Mutational analysis of an antibody Fv modelled against a Variovorax DUF3297 family protein

Target, a DUF3297 family protein from Variovorax: MNDTTARPELPDHLSIDPRSPHHVAAVFEHDIGIRFNGKDRADVEEYCISEGWIRVPAGKTVDRKGKPLLLKIKGRVEVFYR

Starting Fv: VH: QVQLQESGPGLVKPSETLSLTCTVSGGSISFGSYFWGWIRQPPGKGLEWIGSIRASGRTKYNPSLKSRVTISVDTSKNQFSLKMNSMTAADTAVYYCARENKIRHPRYIGRISRYFAYWGQGTLVTVSS VL: QSALTQPPSVSGAPGQRVAISCTGSSANDEGFDYVHWYQQLPRTAPKLLIYGSDKRPSGVPDRFSGSQSGTSASLVITGLQPEDEADYFCQSNDVFTTPRVFGTGTKVTVL

The two are predicted to dock like this:
């Protein structure tokens, strides 16, 4: 893949999970910035701009499989390439 | 195996502009999504990142040097270059070029860390009258 | 302006274990990601030793290992050998603004 093409437009809804219908592999070739209520976040696993939420770990709390529990937090989402 | 080699003058007068070129062989600078970086090391001192460029021309600069640094790329020659204006004795250093590889965080969107996987041999630039 | 602090020197006898710390500054500690390590033999270019905090590239002996906990990372050399006498640098990236930041460097002396 040549690195001379423009970066793809960031989607309204994006998930890090490759099994999600909202996973867009091409955007993950680039650094993505996310602001939530005006503050930078680096712990986002999924976002939706139009619905206004992010999905983040619930601290160190884990489910029965040892994976962090996720919280869906409502607020203003801004995304950009860094 | 990708190889990098710095070239340019070893002596620069104060207030003048340093111009260095890094020639990449063993692979195309346009292939992949790598950054190509410049790092310097004053004699006996630590390493300082100057800036980096992608084949697309997109750049990132060390904020402390940004006002006098320009990095460019020439994909037809498989090269990228450094210009640094207003050189002083404090800029005397070995200058390295390097290819940056990346590692993505598997859980979080947009978390990428970059590291210098392949280095040139370095070229000493002395700033002296 | 240094965001990553290392001890200036460490020493050990052949066969011993040495450890090198890499600690972020208070303002940028939560903004740093993985820590990478480089070995620089005298009058040579740095060479990648550890990436992603704990991963060894092909050709790096397994007596070199890395770890990270919170704002601190560590490089450990076991079975210290005379050829390990070199300068060692950690490096990371600011997660939000992406400057590449090197540590202050550590000279390893083999006694």
């Amino acid at each position: 893949m040549n690195d001379t093409t423009a970066r793809p437009e960031l989607p309204d809804h994006l998930s890090i999970d490759p099994r999600s219908p909202h996973h867009v592999a091409a955007v993950f070739e680039h650094d993505i910035g996310i602001r939530f209520n005006g503050k930078d976040r680096a712990d986002v696993e999924e976002y939706c701009i139009s619905e206004g939420w992010i999905r983040v770990p619930a601290g160190k709390t884990v489910d029965r499989k040892g994976k962090p529990l996720l919280l869906k937090i409502k607020g203003r989402v801004e995304v950009f390439y860094r | 195996q990708v190889q990098l080699q710095e070239s340019g003058p070893g002596l620069v007068k104060p207030s003048e502009t340093l111009s260095l070129t890094c020639t990449v062989s063993g692979g195309s600078i346009s292939f992949g999504s790598y950054f190509w970086g410049w790092i310097r090391q004053p004699p006996g001192k630590g390493l300082e990142w100057i800036g980096s460029i992608r084949a697309s021309g997109r750049t990132k600069y060390n904020p402390s040097l940004k006002s006098r640094v320009t990095i460019s790329v020439d994909t037809s020659k498989n090269q990228f270059s450094l210009k640094m204006n207003s050189m002083t004795a404090a800029d005397t250093a070995v200058y390295y070029c390097a290819r940056e590889n990346k590692i993505r965080h598997p859980r979080y969107i947009g978390r990428i860390s970059r590291y210098f996987a392949y280095w040139g041999q370095g070229t000493l630039v002395t700033v002296s009258s | 302006q240094s965001a990553l602090t290392q001890p200036p020197s460490v020493s050990g006898a052949p066969g011993q274990r040495v450890a090198i710390s890499c600690t972020g500054s208070s303002a940028n500690d939560e903004g740093f990601d993985y820590v990478h390590w480089y070995q620089q033999l005298p009058r040579t270019a740095p060479k990648l030793l550890i990436y992603g905090s704990d991963k060894r590239p092909s050709g790096v002996p397994d007596r070199f290992s890395g770890s990270q906990s919170g704002t601190s990372a560590s490089l450990v050399i076991t079975g210290l050998q005379p050829e390990d006498e070199a300068d060692y640098f950690c490096q990371s990236n600011d997660v939000f603004t992406t400057p590449r930041v090197f540590g202050t460097g550590t000279k390893v002396t083999v006694l």

Binder residues are marked HC (heavy chain) or LC (light chain) and numbered sequentially along each chain; unmarked residues belong to the target. All structures and outcomes reflect a computational view of the interface, and none was measured in a laboratory.

The site combined a hydrophobic patch (Leu14, Ile16, Phe28, Ile32, Ile34, Val44, Tyr47) with acidic residues including Glu29, Asp31 and Glu45. CDR-H3 covered this region, CDR-H1 and CDR-H2 met the target's N-terminus, and CDR-L3 lay against the loop at Asp40 to Ala42. Each trial was built on and compared with the baseline, the best design up to that point.

Trial 1. HC I109Y replaced an isoleucine that sat in the hydrophobic patch and shared a backbone hydrogen bond with Val44. Predicted affinity fell sharply. No reliable binding mode emerged, suggesting that the patch could not accommodate the larger, more polar ring.

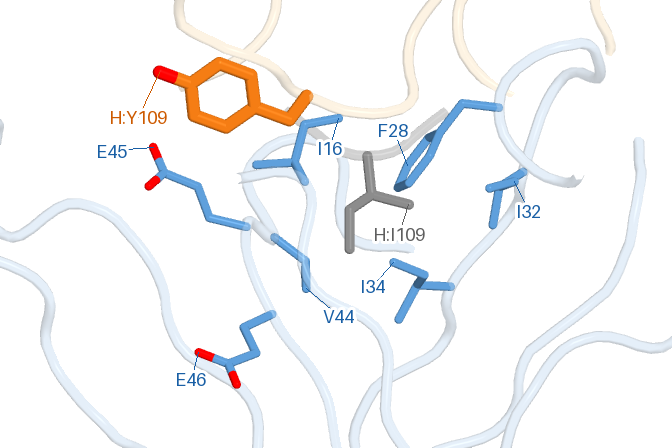
HC I109Y is shown with the old side chain in gray, the new one in orange, and target residues including Ile16, Phe28, Ile32 and Val44 in blue. Each close-up shows one of several predicted models, with close polar atoms joined by dashes; only those that persist from model to model count as bonds in the text.

Trial 2. HC I112V shortened a side chain resting on His30 and Asp31. Predicted affinity was essentially unchanged, and the baseline stayed. The valine only grazed Asp31, and the salt bridge from HC Lys102 to Glu29 disappeared, so these contacts seemed to matter little here.

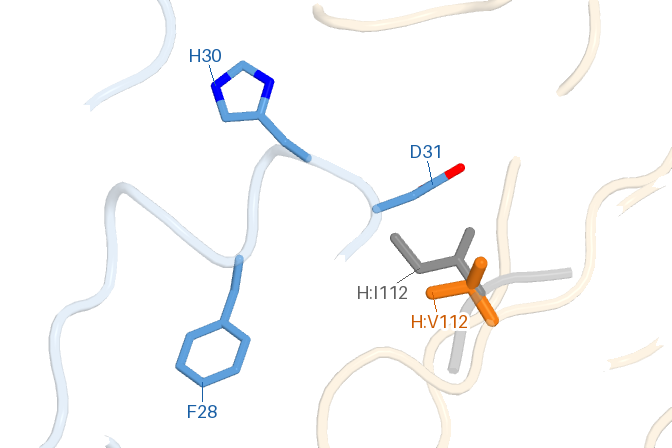
HC I112V is shown beside Phe28, His30 and Asp31.

Trial 3. HC R58D reversed the charge of a CDR-H2 arginine that lay against the like-charged Arg7 and hydrogen-bonded to the Arg82 backbone. The mutation was computed to be unfavorable. The aspartate found no stable partner, and HC Arg54 lost its packing on Asp3. The arginine's reach may have outweighed any repulsion.

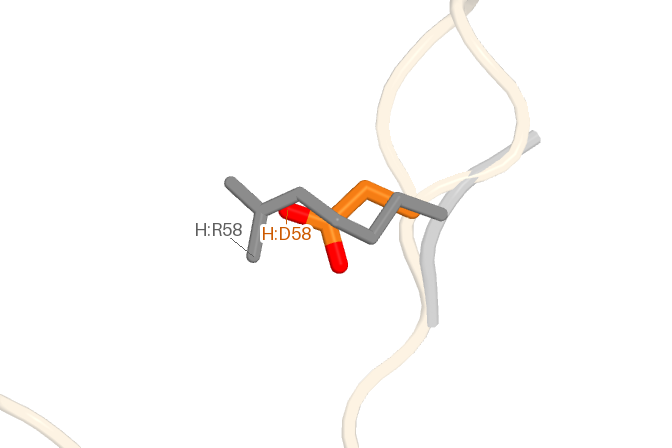
HC R58D is shown with the old binder superimposed on the new pose and no target residue close enough to draw.

Trial 4. HC G110Y added a side chain to CDR-H3 where glycine had only brushed Asp31 and Ile32. It was expected to enhance affinity and entered the baseline. The tyrosine packed against Gly33, Ile34, Asp40 to Ala42 and Arg82, with hydrogen bonds to Asp40 and Arg82. Covering this surface apparently outweighed losses elsewhere, including the salt bridge to Glu29.

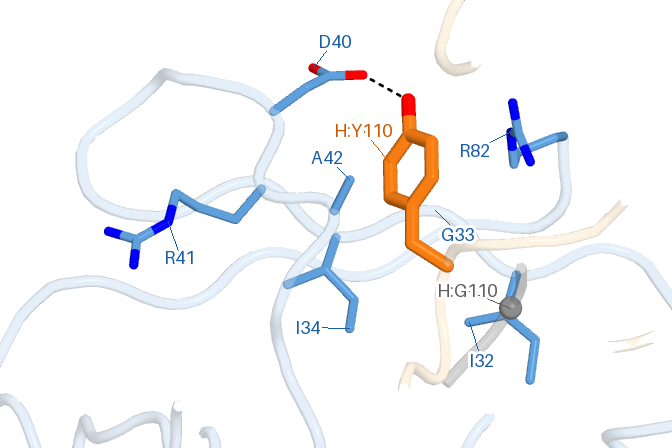
HC G110Y is shown with Ile32 to Ile34, Asp40 to Ala42 and Arg82.

Trial 5. HC Y110Q, HC I112L and LC E30G altered the new tyrosine, an isoleucine on Asp31 and a CDR-L1 glutamate near Asp43. Predicted affinity rose, and all three were carried forward. HC Gln110 packed against Ile34 and Ala42 and hydrogen-bonded to the backbones of Arg41 and Val44, HC Leu112 met His30, and the Glu29 salt bridge returned. An amide can both donate and accept backbone hydrogen bonds, and removing the glutamate probably eased repulsion, but the contributions were not separable.

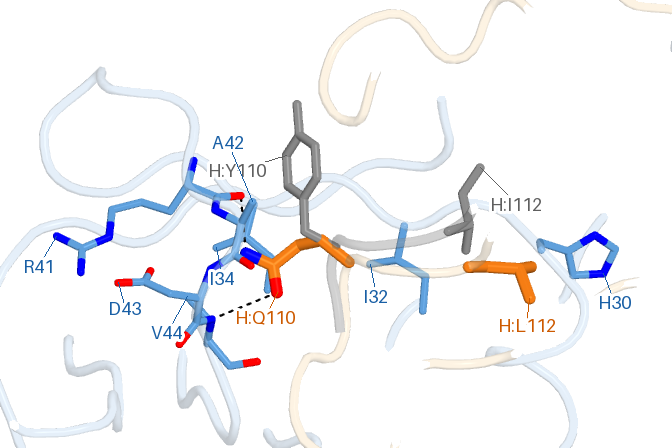
HC Y110Q and HC I112L are shown with neighbors including His30, Ile34, Arg41 and Val44.

Trial 6. HC R54K, HC P106R and HC R111F changed, respectively, light contacts with Glu29 and His30, a light contact with Ile16, and an arginine hydrogen-bonded to the Ala42 backbone. The set was expected to reduce affinity. HC Phe111 still packed against Ala42, HC Arg106 grazed Ile16, and HC Lys54 had no lasting contact. The ring's inability to donate a hydrogen bond may have contributed.

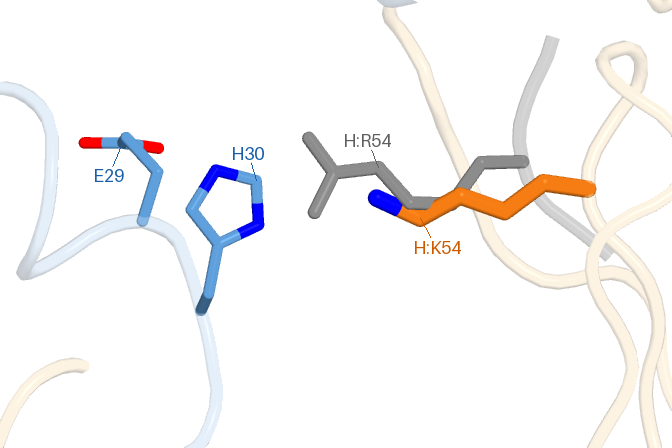
HC R54K is shown near Glu29 and His30.

Trial 7. HC G57Y, HC P106L and HC Q110W replaced a non-contacting CDR-H2 glycine, the proline near Ile16 and the glutamine bonded to Arg41 and Val44. Together they were computed to be strongly unfavorable. The complex could not be modelled reliably. Although tyrosine had fitted at HC 110, the bulkier indole may not have, and the other mutations could share responsibility.

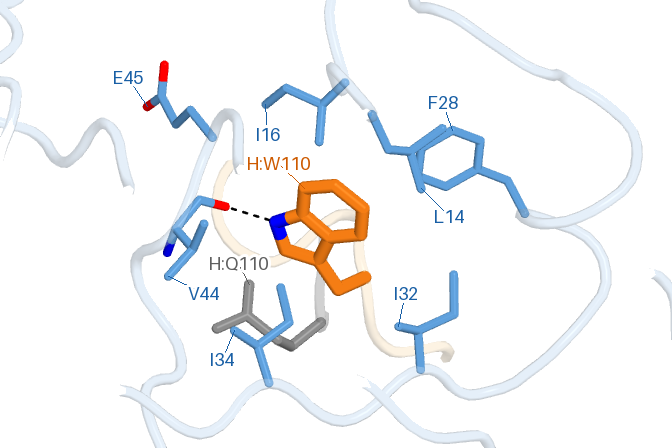
HC Q110W is shown with residues including Leu14, Ile16, Phe28, Ile34 and Val44.

Trial 8. HC T59S changed a residue without stable contacts, HC K60R one that skimmed Asp31 and Arg82, and HC R104K one that packed against Phe28 and bonded to the Phe28 and His30 backbones. Predicted affinity fell. HC Lys104 kept only the packing, and neither CDR-H2 residue engaged the target. Losses elsewhere, including the salt bridge from HC Arg114 to Asp31, suggested that these conservative changes had together disturbed neighboring contacts.

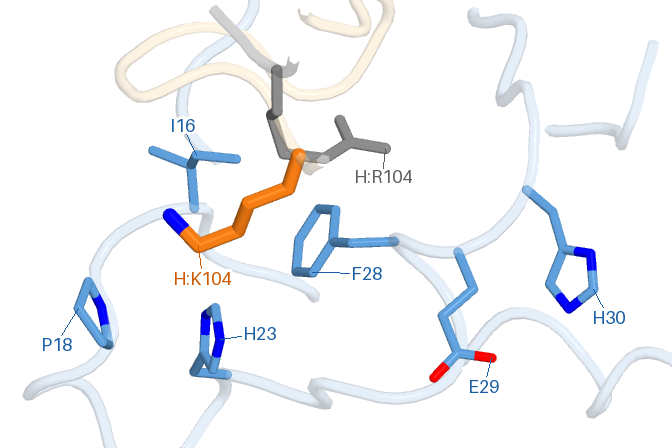
HC R104K is shown with residues including Ile16, Phe28 and His30.

Trial 9. HC R104G removed the same arginine, while LC V95I and LC F96K changed a valine grazing Ala42 and Arg82 and a phenylalanine covering Asp40 to Ala42. The combination was computed to be unfavorable. The binder shifted, both CDR-L3 positions disengaged, and HC Gly104 hardly reached Phe28. Lost packing in both loops was a plausible cause.

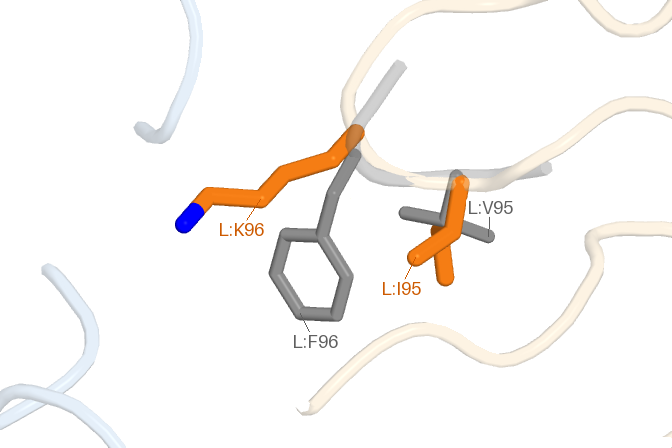
LC F96K and LC V95I are shown with the old binder overlaid on the new pose and no target residue within drawing range.

Trial 10. LC D33A removed a CDR-L1 carboxylate that had no stable target contact. Predicted affinity held level, and the baseline was retained. The alanine was equally unengaged, consistent with a position outside the interface.

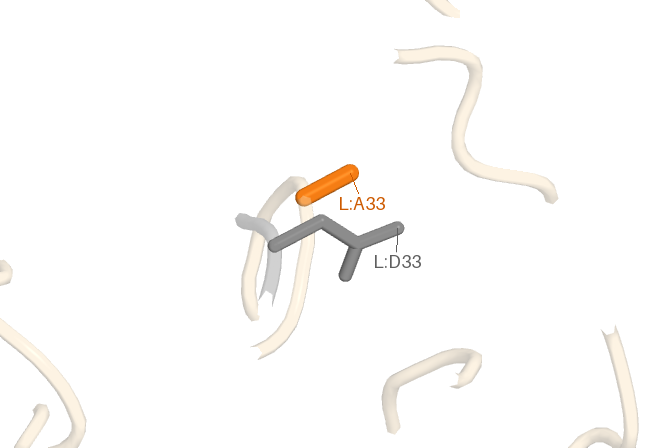
LC D33A is shown with no target residue near enough to draw.

Trial 11. HC R104P, HC Q110G and LC D33N replaced the arginine on Phe28, the glutamine at Arg41 and Val44, and the same peripheral aspartate. They were expected to reduce affinity greatly. HC Pro104 left the target, HC Gly110 merely brushed Ile32, and LC Asn33 stayed unengaged. Bonds to Glu29 also vanished. Stripping two CDR-H3 contacts probably dominated, perhaps compounded by proline's constraint on the backbone.

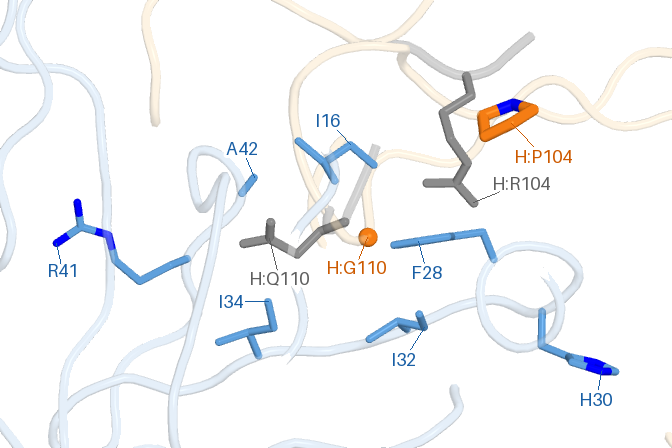
HC Q110G and HC R104P are shown with residues including Phe28, Ile32, Ile34 and Arg41.

Trial 12. HC R54Q and HC P106F altered marginal contacts with Glu29, His30 and Ile16, while HC R107S removed a side chain salt-bridged to Glu45 and packed against Pro57 and Pro68. The set was computed to be roughly neutral and was not adopted. None of the new residues made more than glancing contact. The Glu45 salt bridge thus appeared dispensable, unless the other mutations compensated.

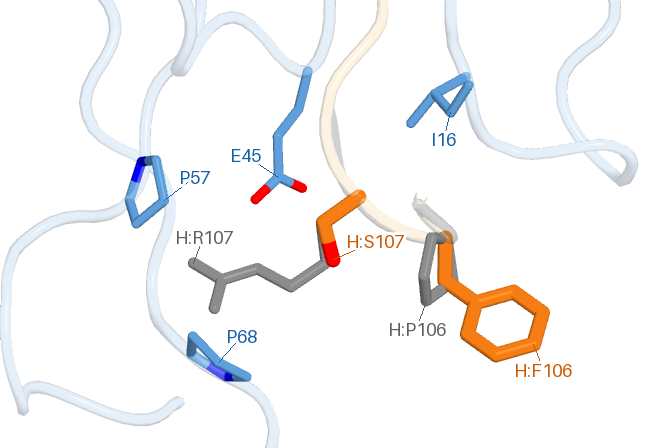
HC R107S and HC P106F are shown with Ile16, Glu45, Pro57 and Pro68.

Trial 13. HC R104I alone replaced the arginine that lay on Phe28 and bonded to the Phe28 and His30 backbones. Predicted affinity scarcely moved, leaving the baseline in place. The isoleucine kept the Phe28 packing without those bonds, suggesting that a nonpolar contact could serve equally well.

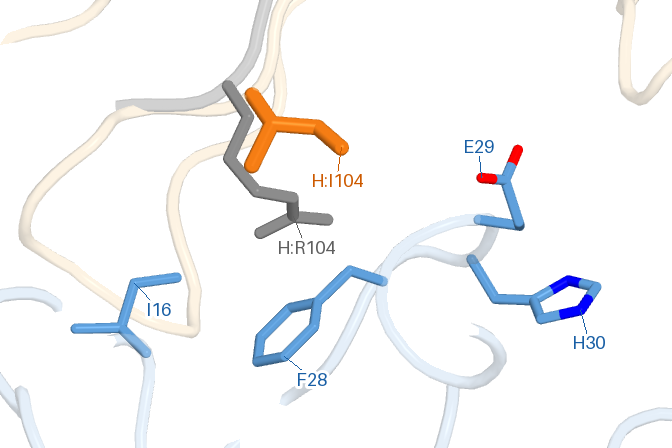
HC R104I is shown with Ile16, Phe28, Glu29 and His30.

Trial 14. HC R104I, at the Phe28 contact, was combined with HC Y34M and LC Y34S, which replaced tyrosines lacking stable target contacts. Predicted affinity rose, and this variant became the baseline. HC Ile104 again lay on Phe28, and HC Ser33 gained packing against Glu29, but neither tyrosine replacement engaged the target. Given trial 13, at least one of them probably helped indirectly, though the contacts did not show how.

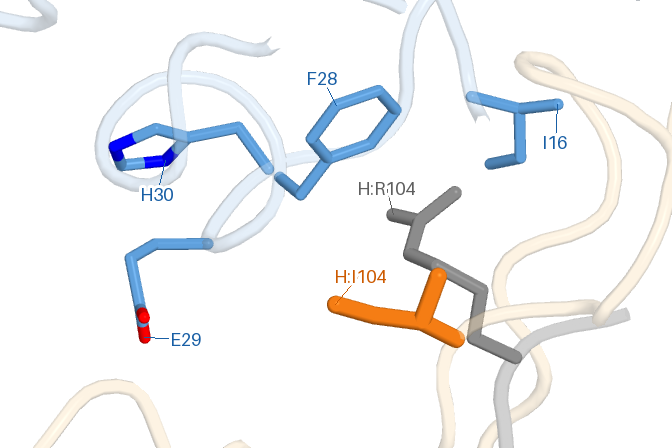
HC R104I is shown in the triple mutant beside Ile16, Phe28, Glu29 and His30.

Trial 15. HC F31Y, HC Y108S and HC L112I changed a phenylalanine brushing Met1 and Asn2, a tyrosine spanning Asp43, Glu45 and Pro57, and a leucine skimming Phe28, His30 and Asp31. The variant was expected to reduce affinity. HC Ser108 bonded to the Ala42 backbone, HC Ile112 met Phe28, and HC Tyr31 grazed Met1. These contacts apparently did not make up for the ring at HC 108 and the reduced packing of its flanking arginines.

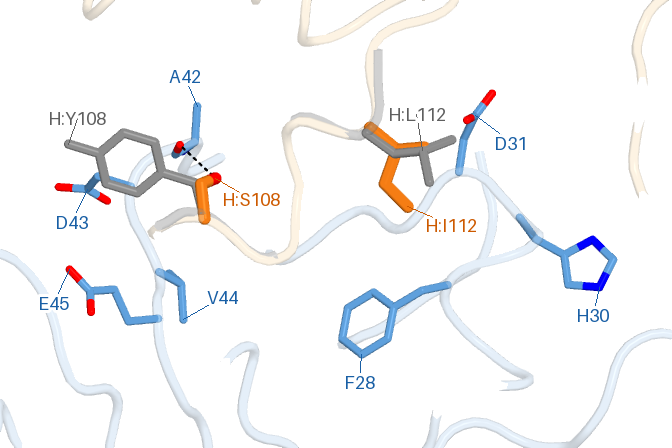
HC Y108S and HC L112I are shown with Phe28, His30, Asp31 and Ala42 to Glu45.

Trial 16. HC S33D, HC R54H and HC Q110N altered a serine bonded to Glu29, an arginine now engaging Asp3, Glu29 and His30, and the glutamine at Arg41 and Val44. This was computed to be unfavorable. HC Asn110 kept both hydrogen bonds with less packing, HC Asp33 switched to His30, and HC His54 disengaged. Backbone bonds to Met1 and Asp3 were lost, possibly because a more negative binder surface suited this acidic region poorly.

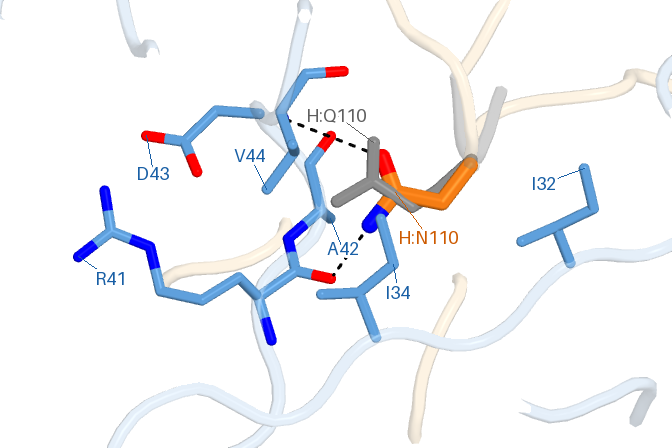
HC Q110N is shown with Ile32, Ile34 and Arg41 to Val44.

Trial 17. HC Q110S, HC L112K and LC F96W replaced that glutamine, the leucine near Asp31 and the phenylalanine on Asp40 to Ala42. Predicted affinity fell steeply. HC Lys112 gained a salt bridge to Asp31 and backbone bonds to Phe28 and His30, but HC Ser110 retained only the Arg41 bond and LC Trp96 lost contact. The polar gains seemingly could not offset the lost packing and the loss of bonds to Met1 and Asp3.

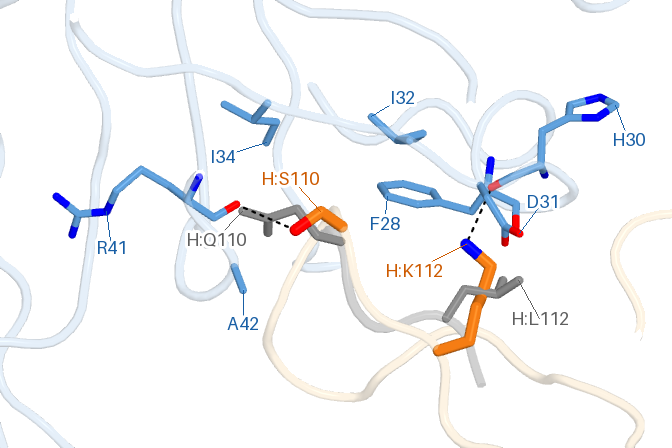
HC Q110S and HC L112K are shown with residues including Phe28, His30, Asp31 and Arg41.

Trial 18. HC G32E, HC S33G and HC R111G changed residues hydrogen-bonded to Met1, Glu29 and Ala42, respectively. The result was computed to be highly unfavorable. All three positions disengaged, and HC Ser30 lost its bond to Asp3. The added negative charge and altered loop flexibility may both have contributed.

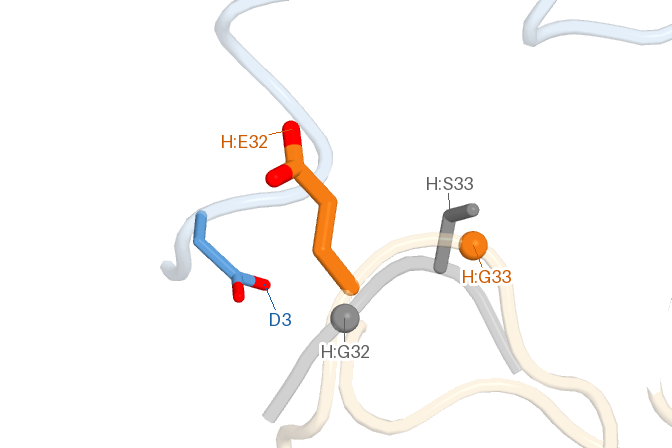
HC G32E and HC S33G are shown near Asp3, with the old binder superimposed on the new pose.

The best design came from trial 14, with predicted affinity far above that of the starting Fv and a confidently modelled interface. It carried HC Y34M, HC R104I, HC G110Q, HC I112L, LC E30G and LC Y34S.

Final Fv: VH: QVQLQESGPGLVKPSETLSLTCTVSGGSISFGSMFWGWIRQPPGKGLEWIGSIRASGRTKYNPSLKSRVTISVDTSKNQFSLKMNSMTAADTAVYYCARENKIIHPRYIQRLSRYFAYWGQGTLVTVSS VL: QSALTQPPSVSGAPGQRVAISCTGSSANDGGFDSVHWYQQLPRTAPKLLIYGSDKRPSGVPDRFSGSQSGTSASLVITGLQPEDEADYFCQSNDVFTTPRVFGTGTKVTVL

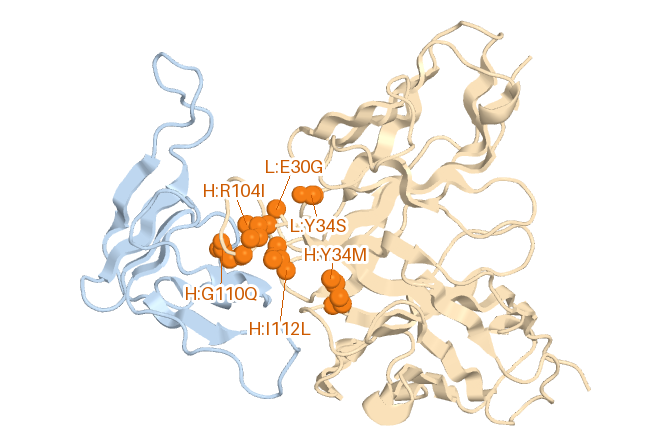
The final complex is shown with the target in pale blue, the binder in pale orange and side chains differing from the start as orange spheres.

Overall, the predictions favored a CDR-H3 that placed a branched aliphatic residue, HC Ile109, in the hydrophobic patch. Beside it, HC 110 did best with a side chain long enough to pack against Ile34 and Arg41: tyrosine improved on glycine, and the best design used glutamine to bond with the target backbone. Arginine and isoleucine served similarly at HC 104 against Phe28, while arginine was preferred to aspartate at HC 58. Less certainly, because their mutations came in groups, the predictions favored aromatic packing from HC Tyr108 and LC Phe96, arginines at HC 54 and HC 111 facing Asp3 and Ala42, and the small HC Gly32 and HC Ser33 near Met1 and Glu29. They disfavored tyrosine at HC 109, as well as combinations that put tryptophan or a short residue at HC 110, placed acidic side chains near the target's carboxylates, or traded broad packing for isolated polar contacts.